These notes follow one nanobody as it is changed a few residues at a time against a bacterial protein, the antitoxin TumA. The structures and the binding outcomes are all computed; nothing here has been measured at the bench.

Target, antitoxin TumA: MRKQTIQYTSPLDALVAVAKRLSVYEQEQKMDSEEFFDKYNRGLLADDARFIEWANDYRHYLALHQELEQRLN

Starting binder, a nanobody: QVQLQESGGGLVQAGGSLRLSCAASGTLLILYNVGWYRQAPGKEREFVATINVFGRTHYADSVKGRFTISRDNAKNTVYLQMNSLKPEDTAVYYCAVWDPGYREATDDYAYWGQGTQVTVSS

Predicted complex (target, then binder):
């Protein structure tokens, strides 16, 4: 099992990549991800495969942010 | 420890411009939503502008078209460009940062700067 000596760099690279995808979703839909996710979980949005991917990317972003914040702390 | 330092405030005539800066230390601003808030004497602190971690911006109606928020993650700094200033823009301006997942700053979940005074004379 590998030591996490470079894990800070790798989680930050992943976080930036997911953030860029989220930026595109937000620009296309003219909606913040926080607002989107609330509406998505409440069933207030039409069925759209892109919303499933947006929700998954947002969950991944929040998890990466939490992991990175804990490690930088 | 997250620390925020505002600068760029001062006295300016109506119609003038100022650029406020908020420099952060003890963290990376790329991780946070960032915003500018202001408080005039005898009034509640009010929202001015925000930029989220994904780059999307929001502005109070009273400043839309005149103020621009931006961030420079390489310099760990956020800016507020204020153009066409009016006497009603007179206030102490605060920057704040907070975790993604929250739409706005709160005392419980945000780090706040000490504030910089902006005074717009007529």

Residues are numbered straight along each chain as shown, not by an antibody numbering scheme.

The starting design sits on a mostly helical face of the target, and all three of its variable loops (CDRs) take part. In CDR2, Phe54 fills a pocket formed by target Ala19, Leu22, Ser23, Glu26, Ser33, Tyr58 and Tyr61, and its backbone hydrogen-bonds to Ser23. Beside it, Val53 lies on target Tyr61, Asn52 hydrogen-bonds to Glu26, and both Arg56 and His58 reach Asp32, Arg56 through a salt bridge. In CDR1, Leu31 rests on target Leu15, His65 and Leu68, while Tyr32 hydrogen-bonds to Glu69. In CDR3, Pro100 covers target Tyr61, Leu62 and His65, the backbone of Gly101 hydrogen-bonds to Glu34, and Arg103 forms a salt bridge with Glu35. Asp99 touches target His65 and lies close to Glu69, which carries the same negative charge.

Two features of this surface are worth holding in mind: a greasy strip along the helices, and a scatter of acidic residues around it. Each mutant below is compared with the reference, meaning the best design so far. Try to guess each outcome before reading on.

## Mutant 1: L28M/N52M

Both substitutions bring in methionine. In the reference, Leu28 in CDR1 only grazes target Leu72, while Asn52 in CDR2 hydrogen-bonds to target Glu26.

L28M/N52M vs. the reference, predicted binding: a large advantage to the reference, which stays in place. The model finds no placement it trusts, so there are no new contacts to read. A likely factor is that methionine's side chain cannot replace asparagine's hydrogen bond to an acid, though the two substitutions are not tested apart.

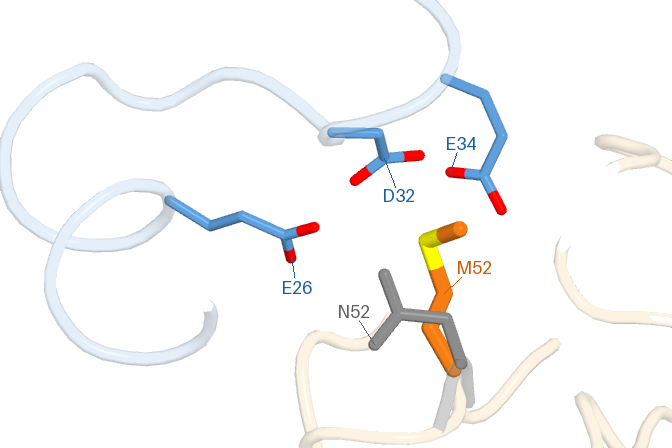
Close-up of N52M, the variant laid onto the earlier design's pose, with the old side chain in gray, the new one in orange and target Glu26, Asp32 and Glu34 in blue. Throughout, dashed lines are the polar contacts of just the one model drawn; the text goes by what most predictions agree on, which may be fewer bonds.

## Mutant 2: P100F/G101F

Two neighbours in CDR3 become phenylalanine. Pro100 covers target Tyr61, Leu62 and His65; Gly101 has no side chain and uses its backbone to hydrogen-bond to target Glu34.

The binder with P100F/G101F is predicted to be a much weaker hit than the reference, which is kept. Again no reliable pose emerges. Two large aromatic rings probably ask for more room than this close-fitting stretch offers, but the pair cannot be separated.

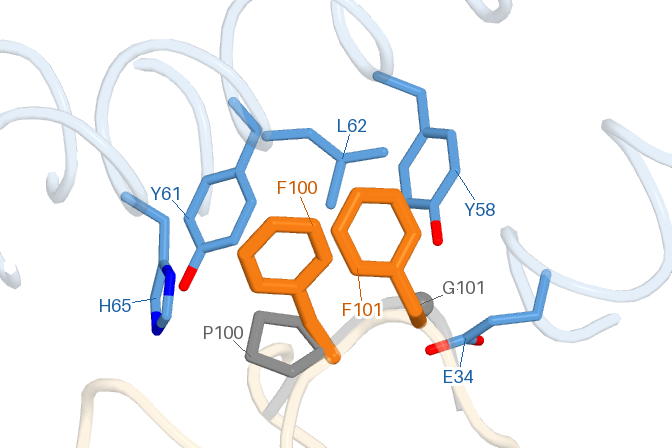
Close-up of P100F and G101F, the variant laid onto the earlier design's pose, with target Glu34, Tyr58, Tyr61, Leu62 and His65 drawn.

## Mutant 3: V53W/F54H

Here the tip of CDR2 changes. Val53 lies on target Tyr61, and Phe54 is the residue buried among Ala19, Leu22, Ser23, Glu26, Ser33, Tyr58 and Tyr61.

What V53W/F54H does to predicted binding, relative to the reference, is reduce it greatly, so the reference stands. The complex is not modelled with confidence. Histidine is more polar than phenylalanine and likely suits a largely greasy pocket less well; the much bulkier Trp53 may also contribute.

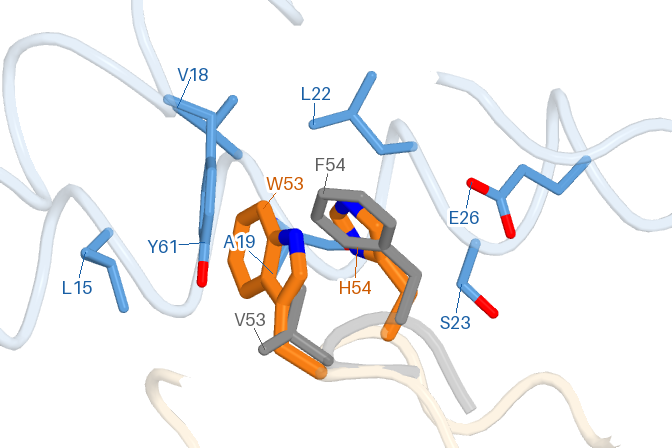
Close-up of F54H and V53W, the variant laid onto the earlier design's pose, with target Leu15, Val18, Ala19, Leu22, Ser23, Glu26 and Tyr61 drawn.

## Mutant 4: I30G/L31F/F54I

This mutant alters CDR1 and CDR2 together. Ile30 makes slight contact with target Leu12, Val16 and Tyr61. Leu31 rests on Leu15, His65 and Leu68 and hydrogen-bonds to His65 through its backbone. Phe54 is in its pocket as before.

Following I30G/L31F/F54I, the complex shows severely impaired binding in the prediction, and the reference is unchanged. No dependable interface is available to inspect. Isoleucine is greasy but smaller than phenylalanine and has no ring, so it may underfill the pocket; how much the CDR1 changes add is unknown.

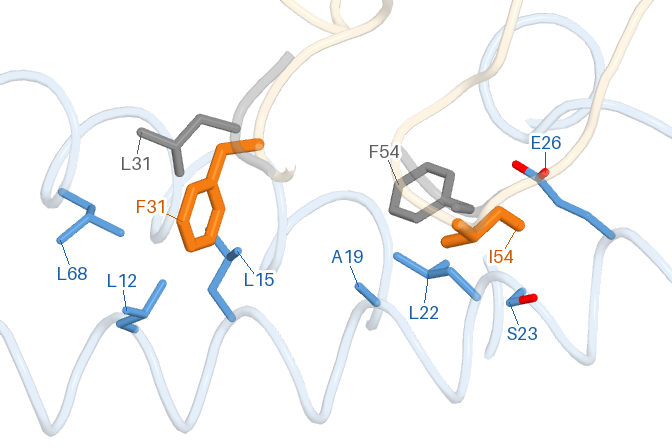
Close-up of F54I and L31F, the variant laid onto the earlier design's pose, with target Leu12, Leu15, Ala19, Leu22, Ser23, Glu26 and Leu68 drawn.

## Mutant 5: R56F/D99S/P100D

Arg56 in CDR2 lies along target Glu26, Lys30, Met31 and Asp32 and forms a salt bridge with Asp32. In CDR3, Asp99 touches His65 near the like-charged Glu69, and Pro100 covers Tyr61, Leu62 and His65.

The binder bearing R56F/D99S/P100D is predicted to engage the target far less tightly than the reference does. The reference carries on, and the mutant's pose is too uncertain to interpret. Phenylalanine has no charge with which to answer target Asp32, a plausible part of the loss, but three changes at once leave the shares undecided.

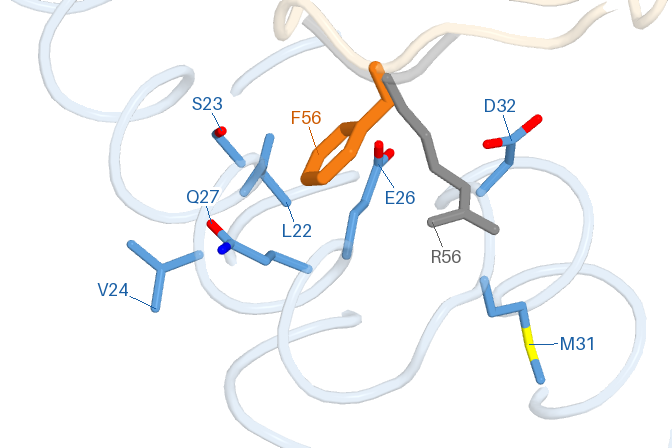
Close-up of R56F, the variant laid onto the earlier design's pose, with target Leu22, Ser23, Val24, Glu26, Gln27, Met31 and Asp32 drawn.

## Mutant 6: I30N/N33D/N52Q

Ile30 makes slight contact with target Leu12, Val16 and Tyr61; Asn33 makes slight contact with Glu34; Asn52 hydrogen-bonds to Glu26.

The I30N/N33D/N52Q variant is predicted to be a far weaker binder than the reference, which remains. The model commits to no pose. One likely contributor is N33D, which places a negative charge near target Glu34, itself negative. The polar Asn30 and the longer Gln52 are confounded with it.

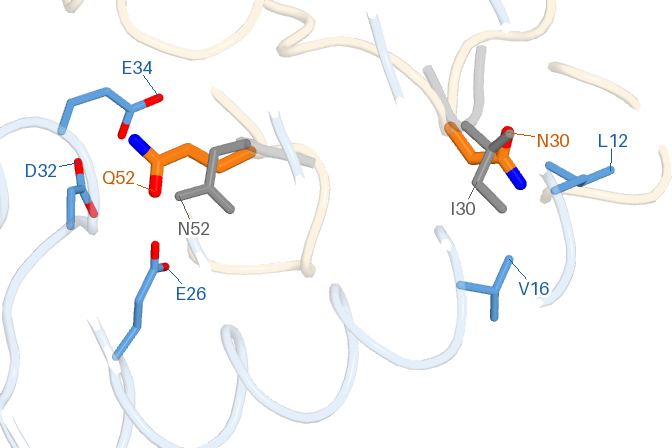
Close-up of N52Q and I30N, the variant laid onto the earlier design's pose, with target Leu12, Val16, Glu26, Asp32 and Glu34 drawn.

## Mutant 7: H58Y/D99G

His58 in CDR2 hydrogen-bonds to target Asp32 and lies against it. Asp99 touches His65 and sits near Glu69.

H58Y/D99G vs. the reference, predicted binding: a plain advantage to the reference, so nothing is carried forward. This time there is a pose to read. Tyr58 keeps the hydrogen bond to Asp32 but not the closer packing, and Gly99 has no lasting contact. Arg56, though unmutated, loses its salt bridge with Asp32, which probably matters, since that pairs opposite charges.

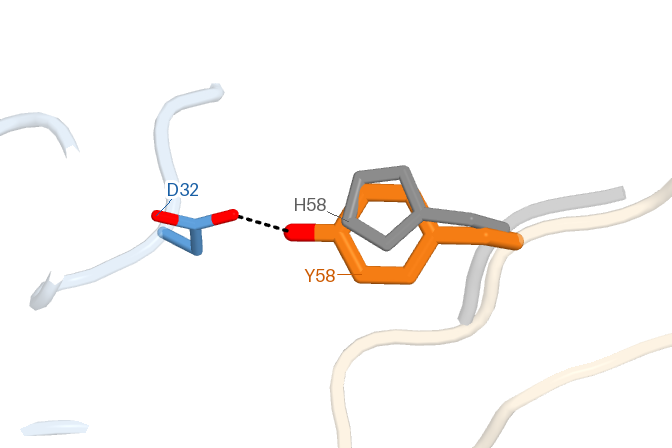
Close-up of H58Y, with target Asp32 drawn.

## Mutant 8: H58Y/D99S

The same two positions change, now with serine at 99. The old contacts are as before: His58 with target Asp32, and Asp99 with His65, close to Glu69.

The binder with H58Y/D99S is predicted to be a weaker hit than the reference, which holds its place. No trustworthy pose accompanies the result. Removing the like charge near Glu69 has not helped in either mutant, but H58Y is present both times, so position 99 is still not judged alone.

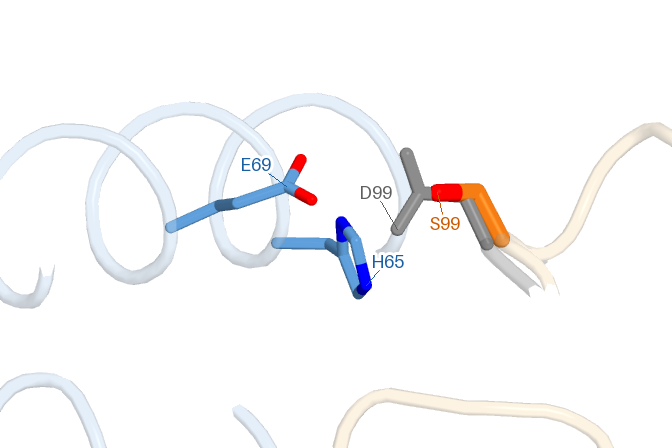
Close-up of D99S, with target His65 and Glu69 drawn.

## Mutant 9: L31I/D99R

Leu31 rests on target Leu15, His65 and Leu68 and hydrogen-bonds to His65 through its backbone. Asp99 touches His65, with Glu69 nearby.

What L31I/D99R does to predicted binding, relative to the reference, is improve it greatly. It becomes the new reference. Ile31 keeps the backbone hydrogen bond and its contact with Leu15 and His65, now also touching Glu69, while Arg99 forms a salt bridge with Glu69. Arg103 gains contact with Glu34. Replacing a repelling charge with an attracting one is the likeliest reason, though L31I arrives at the same time.

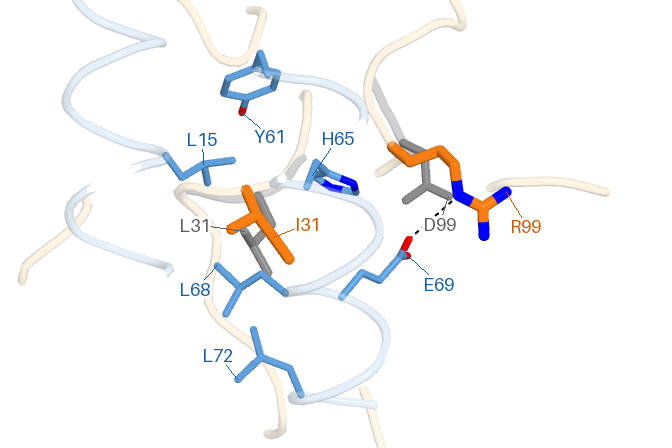
Close-up of L31I and D99R, with target Leu15, Tyr61, His65, Leu68, Glu69 and Leu72 drawn.

## Mutant 10: E104R/Y109N

Both substitutions fall in CDR3, at positions where neither Glu104 nor Tyr109 has a lasting contact with the target.

Following E104R/Y109N, the complex shows improved binding in the prediction, and this design becomes the reference. Neither Arg104 nor Asn109 touches the target steadily. The gains lie elsewhere: Arg99 now lies against Glu69 and Arg103 against Glu35. Trading a negative for a positive charge may suit an acidic surface even at a distance, but the contacts do not settle it.

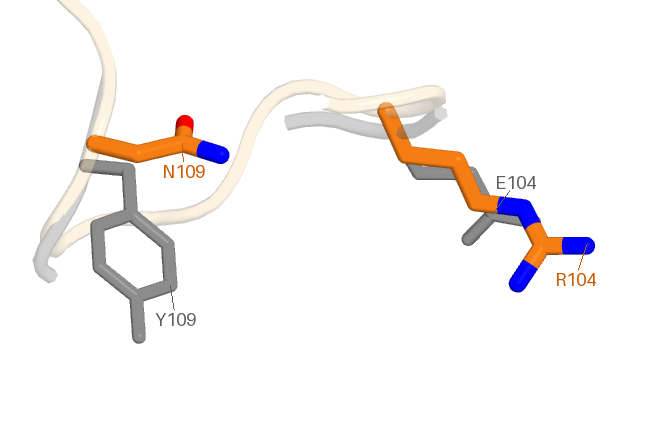
Close-up of E104R and Y109N, with no target residue close enough to be drawn.

## Mutant 11: I31R/R99P/Y111K

Ile31 rests on target Leu15, His65, Leu68 and Glu69 and keeps its backbone hydrogen bond to His65. Arg99 holds Glu69 by a salt bridge. Tyr111, late in CDR3, just reaches Asn73.

The binder bearing I31R/R99P/Y111K is predicted to engage the target far less tightly than the reference does, and the reference stays. Arg31 keeps the backbone hydrogen bond and makes its own salt bridge with Glu69. Pro99 only skims His65, and Lys111 has no steady contact. Asn52 gains a hydrogen bond to Asp32, but Leu28 loses Leu72 and Arg56 loses its hydrogen bond to the backbone of Lys30. The salt bridge has in effect changed position, probably at the cost of the greasy contact that Ile31 supplied.

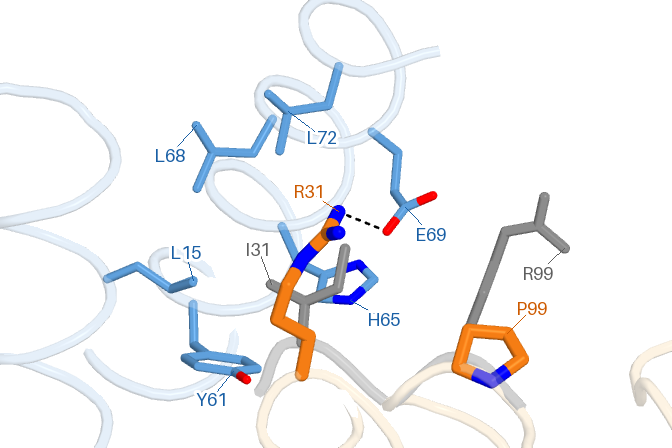
Close-up of I31R and R99P, with target Leu15, Tyr61, His65, Leu68, Glu69 and Leu72 drawn.

## Mutant 12: N52Y/P100I

Asn52 hydrogen-bonds to target Glu26, and Pro100 covers Tyr61, Leu62 and His65.

The N52Y/P100I variant is predicted to be a far weaker binder than the reference, which is retained. The whole binder shifts on the target. Tyr52 makes no steady contact; Ile100 moves to Ala19, Leu22 and Tyr61, with a backbone hydrogen bond to Tyr61. Arg103 finds a salt bridge with Asp32, but Phe54 loses Leu22, Ser33 and its backbone hydrogen bond to Ser23. Ile100 now touches residues that belong to Phe54's pocket, so the two side chains may be competing for it.

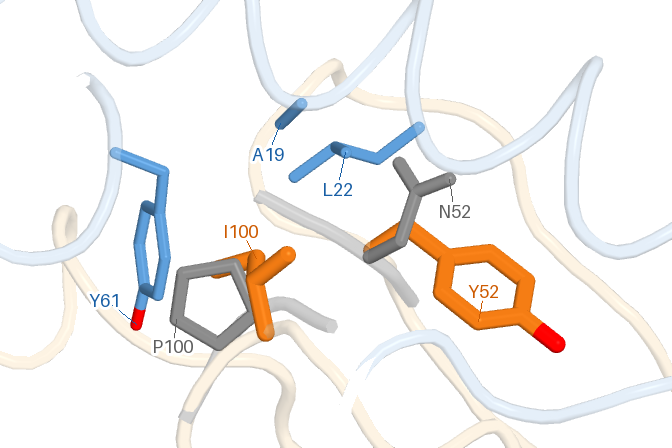
Close-up of P100I and N52Y, the old binder laid onto the new pose, with target Ala19, Leu22 and Tyr61 drawn.

## Mutant 13: G101H/Y102D/Y111W

All three substitutions are in CDR3. The backbone of Gly101 hydrogen-bonds to target Glu34 and Tyr58; Tyr102 has a marginal contact with Glu34, and Tyr111 another with Asn73.

G101H/Y102D/Y111W vs. the reference, predicted binding: an advantage to the variant, which becomes the reference. His101 lies on Leu62, Asp102 stays at the edge of Glu34, and Trp111 lightly touches Glu69 and Asn73. Around them, Thr27 hydrogen-bonds to Asn73, the backbone of Pro100 to Tyr58, and Arg103 forms a salt bridge with Glu34. That new pairing of opposite charges probably helps, but none of the three substitutions can claim the gain.

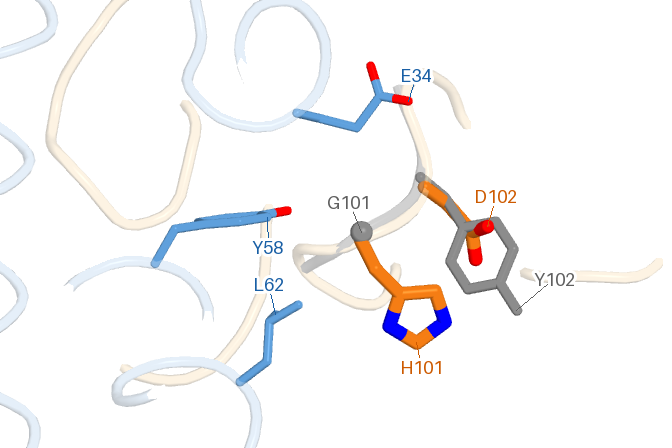
Close-up of G101H and Y102D, with target Glu34, Tyr58 and Leu62 drawn.

## Mutant 14: F54L/R56W

Phe54 still fills its pocket between the target's helices. Arg56 lies along Glu26, Lys30, Met31 and Asp32, with a salt bridge to Asp32 and a hydrogen bond to the backbone of Lys30.

The binder with F54L/R56W is predicted to be a much weaker hit than the reference, which is kept. The model offers no secure pose. Leucine lacks phenylalanine's ring and tryptophan lacks arginine's charge, so both sites plausibly suffer, in unknown proportion.

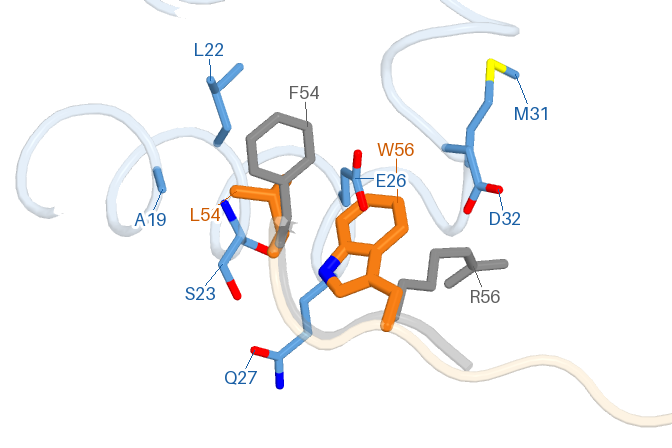
Close-up of F54L and R56W, the variant laid onto the earlier design's pose, with target Ala19, Leu22, Ser23, Glu26, Gln27, Met31 and Asp32 drawn.

## Mutant 15: G26A/P100V

Gly26, at the start of CDR1, lightly touches target Leu72 and Asn73. Pro100 covers Tyr61, Leu62 and His65, with its backbone hydrogen-bonded to Tyr58.

What G26A/P100V does to predicted binding, relative to the reference, is reduce it, and the reference remains. Locally little looks wrong: Ala26 repeats the old light contacts, and Val100 keeps all of proline's and adds Tyr58. The losses are at a distance, where Thr27 lets go of Asn73, Arg56 of Glu26, and His101 of Leu62. The contacts do not show why these follow.

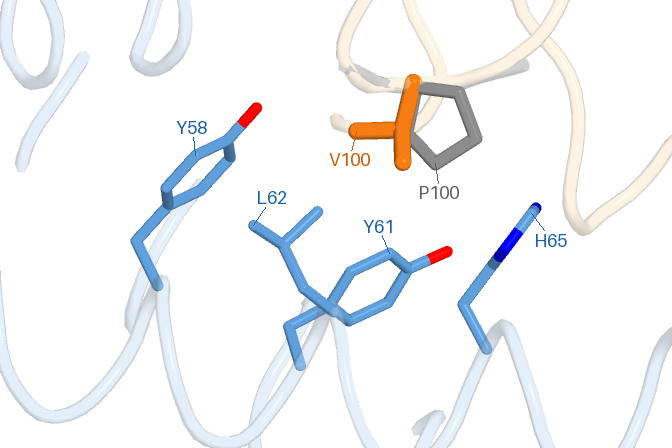
Close-up of P100V, with target Tyr58, Tyr61, Leu62 and His65 drawn.

## Mutant 16: L28I/H101Y

Leu28 lies against target Leu72, and His101 against Leu62.

Following L28I/H101Y, the complex shows essentially unchanged binding in the prediction, so the reference is not replaced. Ile28 still meets Leu72 and Tyr101 still meets Leu62, which fits exchanges between side chains of similar character. Thr27 and Tyr32 both lose hydrogen bonds to Asn73, and Arg56 loses contact with Glu26, without visible cost. Two of these losses also occur in G26A/P100V, so they are weak explanations for that result.

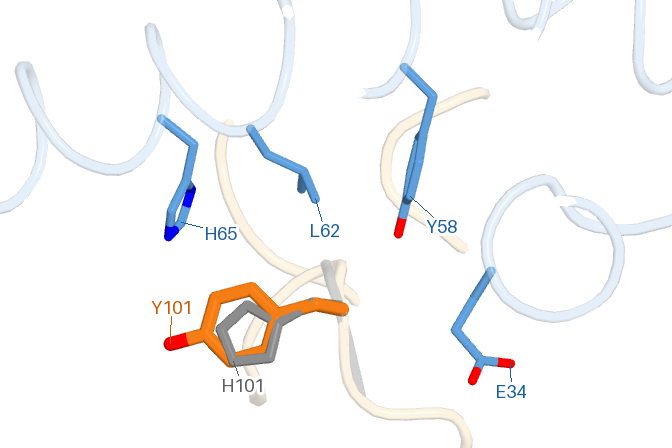
Close-up of H101Y, with target Glu34, Tyr58, Leu62 and His65 drawn.

## Mutant 17: T27M/N52Y/R99N

Thr27 hydrogen-bonds to target Asn73, Asn52 to both Glu26 and Asp32, and Arg99 holds Glu69 by a salt bridge.

The binder bearing T27M/N52Y/R99N is predicted to engage the target far less tightly than the reference does, and the reference stays. No pose is firm enough to describe. Asn99 is polar but uncharged, so it cannot form arginine's salt bridge with Glu69; this likely hurts, alongside whatever the other two changes do.

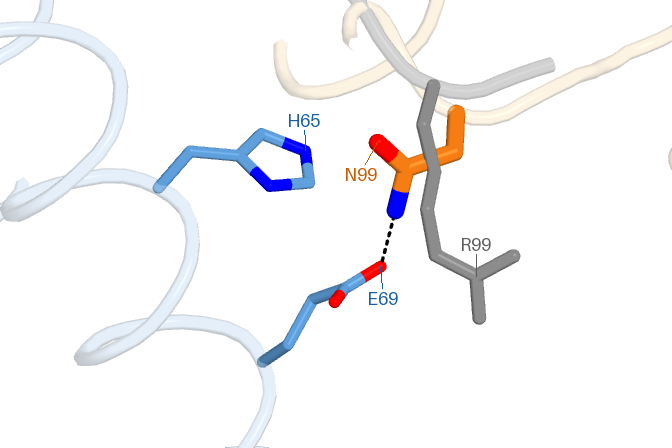
Close-up of R99N, with target His65 and Glu69 drawn.

## Mutant 18: T27S/R56Q

Thr27 hydrogen-bonds to target Asn73. Arg56 has its salt bridge with Asp32, its hydrogen bond to the backbone of Lys30, and contact with Glu26 and Met31.

The T27S/R56Q variant is predicted to be a far weaker binder than the reference, which is unchanged. The modelled complex is again unreliable. Glutamine is polar but has no charge for Asp32, the more likely source of trouble, since serine is a close relative of threonine.

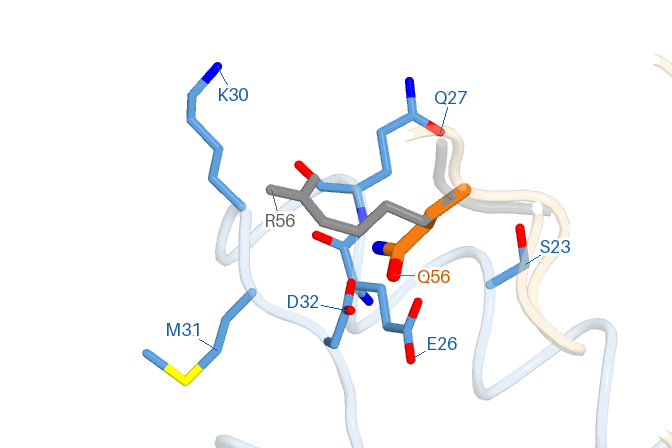
Close-up of R56Q, the variant laid onto the earlier design's pose, with target Ser23, Glu26, Gln27, Lys30, Met31 and Asp32 drawn.

## Mutant 19: L28W/R99I

Leu28 lies against target Leu72, and Arg99 pairs with Glu69.

L28W/R99I vs. the reference, predicted binding: a large advantage to the reference. No credible pose is returned. Isoleucine gives up the charge that meets Glu69, and tryptophan is much bulkier than leucine; either could be responsible, and the mutant does not say which.

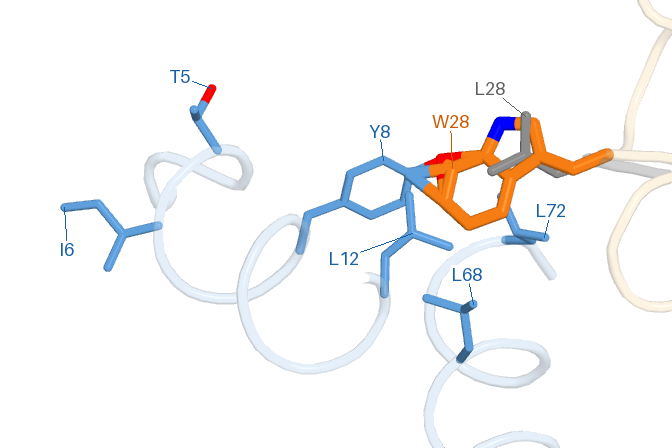
Close-up of L28W, with target Thr5, Ile6, Tyr8, Leu12, Leu68 and Leu72 drawn.

## The final design

The best design overall is the one reached with G101H/Y102D/Y111W, which also carries L31I/D99R and E104R/Y109N. It is predicted to bind far better than the starting design, and its modelled interface is confident.

Final binder: QVQLQESGGGLVQAGGSLRLSCAASGTLLIIYNVGWYRQAPGKEREFVATINVFGRTHYADSVKGRFTISRDNAKNTVYLQMNSLKPEDTAVYYCAVWRPHDRRATDDNAWWGQGTQVTVSS

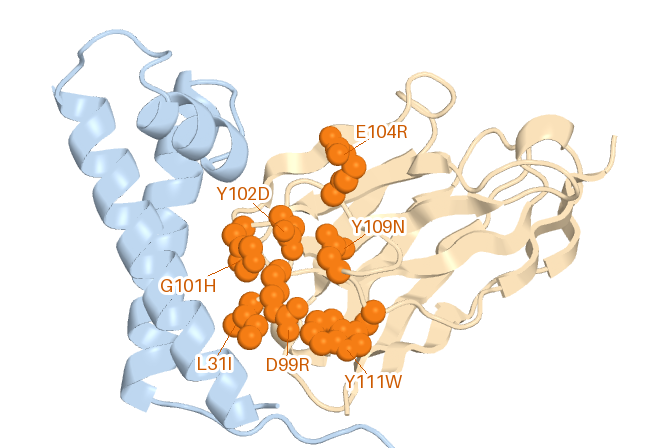
The whole final complex, with the target in pale blue, the binder in pale orange, and the side chains that differ from the start shown as orange spheres.

## What this target wants from a binder

The predictions favor a greasy centre ringed by positive charge. At the centre, position 54 wants phenylalanine: histidine, isoleucine and leucine all accompany large predicted losses, though never alone. Position 100 favors proline over Tyr61, Leu62 and His65. Phenylalanine, aspartate and isoleucine there go with large losses and valine with a smaller one, again always in company. Position 31 does well with a medium-sized greasy residue such as leucine or isoleucine; the mutants with phenylalanine or arginine there do badly.

Around the rim, the target's acids call for arginine. Arg56 answers Asp32, and every mutant with an uncharged residue in its place falls far behind. Arg99 answers Glu69; asparagine, isoleucine and proline there all accompany large losses. Arg103, never changed itself, pairs with Glu34 in the final design. At position 52, asparagine reaches Glu26 and Asp32, and methionine, glutamine and tyrosine all appear in much weaker mutants. Histidine at 58 looks preferable to tyrosine beside Asp32.

Some positions seem more forgiving. Leucine or isoleucine at 28, and histidine or tyrosine at 101, come out about equal when exchanged together, whereas mutants with tryptophan at 28 or phenylalanine at 101 fare badly.

What to avoid, then, is negative charge facing the target's acids, loss of the arginines that meet them, and poorly fitting side chains in the central pocket. Because every mutant combines substitutions, these are well-supported suspicions about single positions rather than proofs, and testing the substitutions one at a time would sharpen them.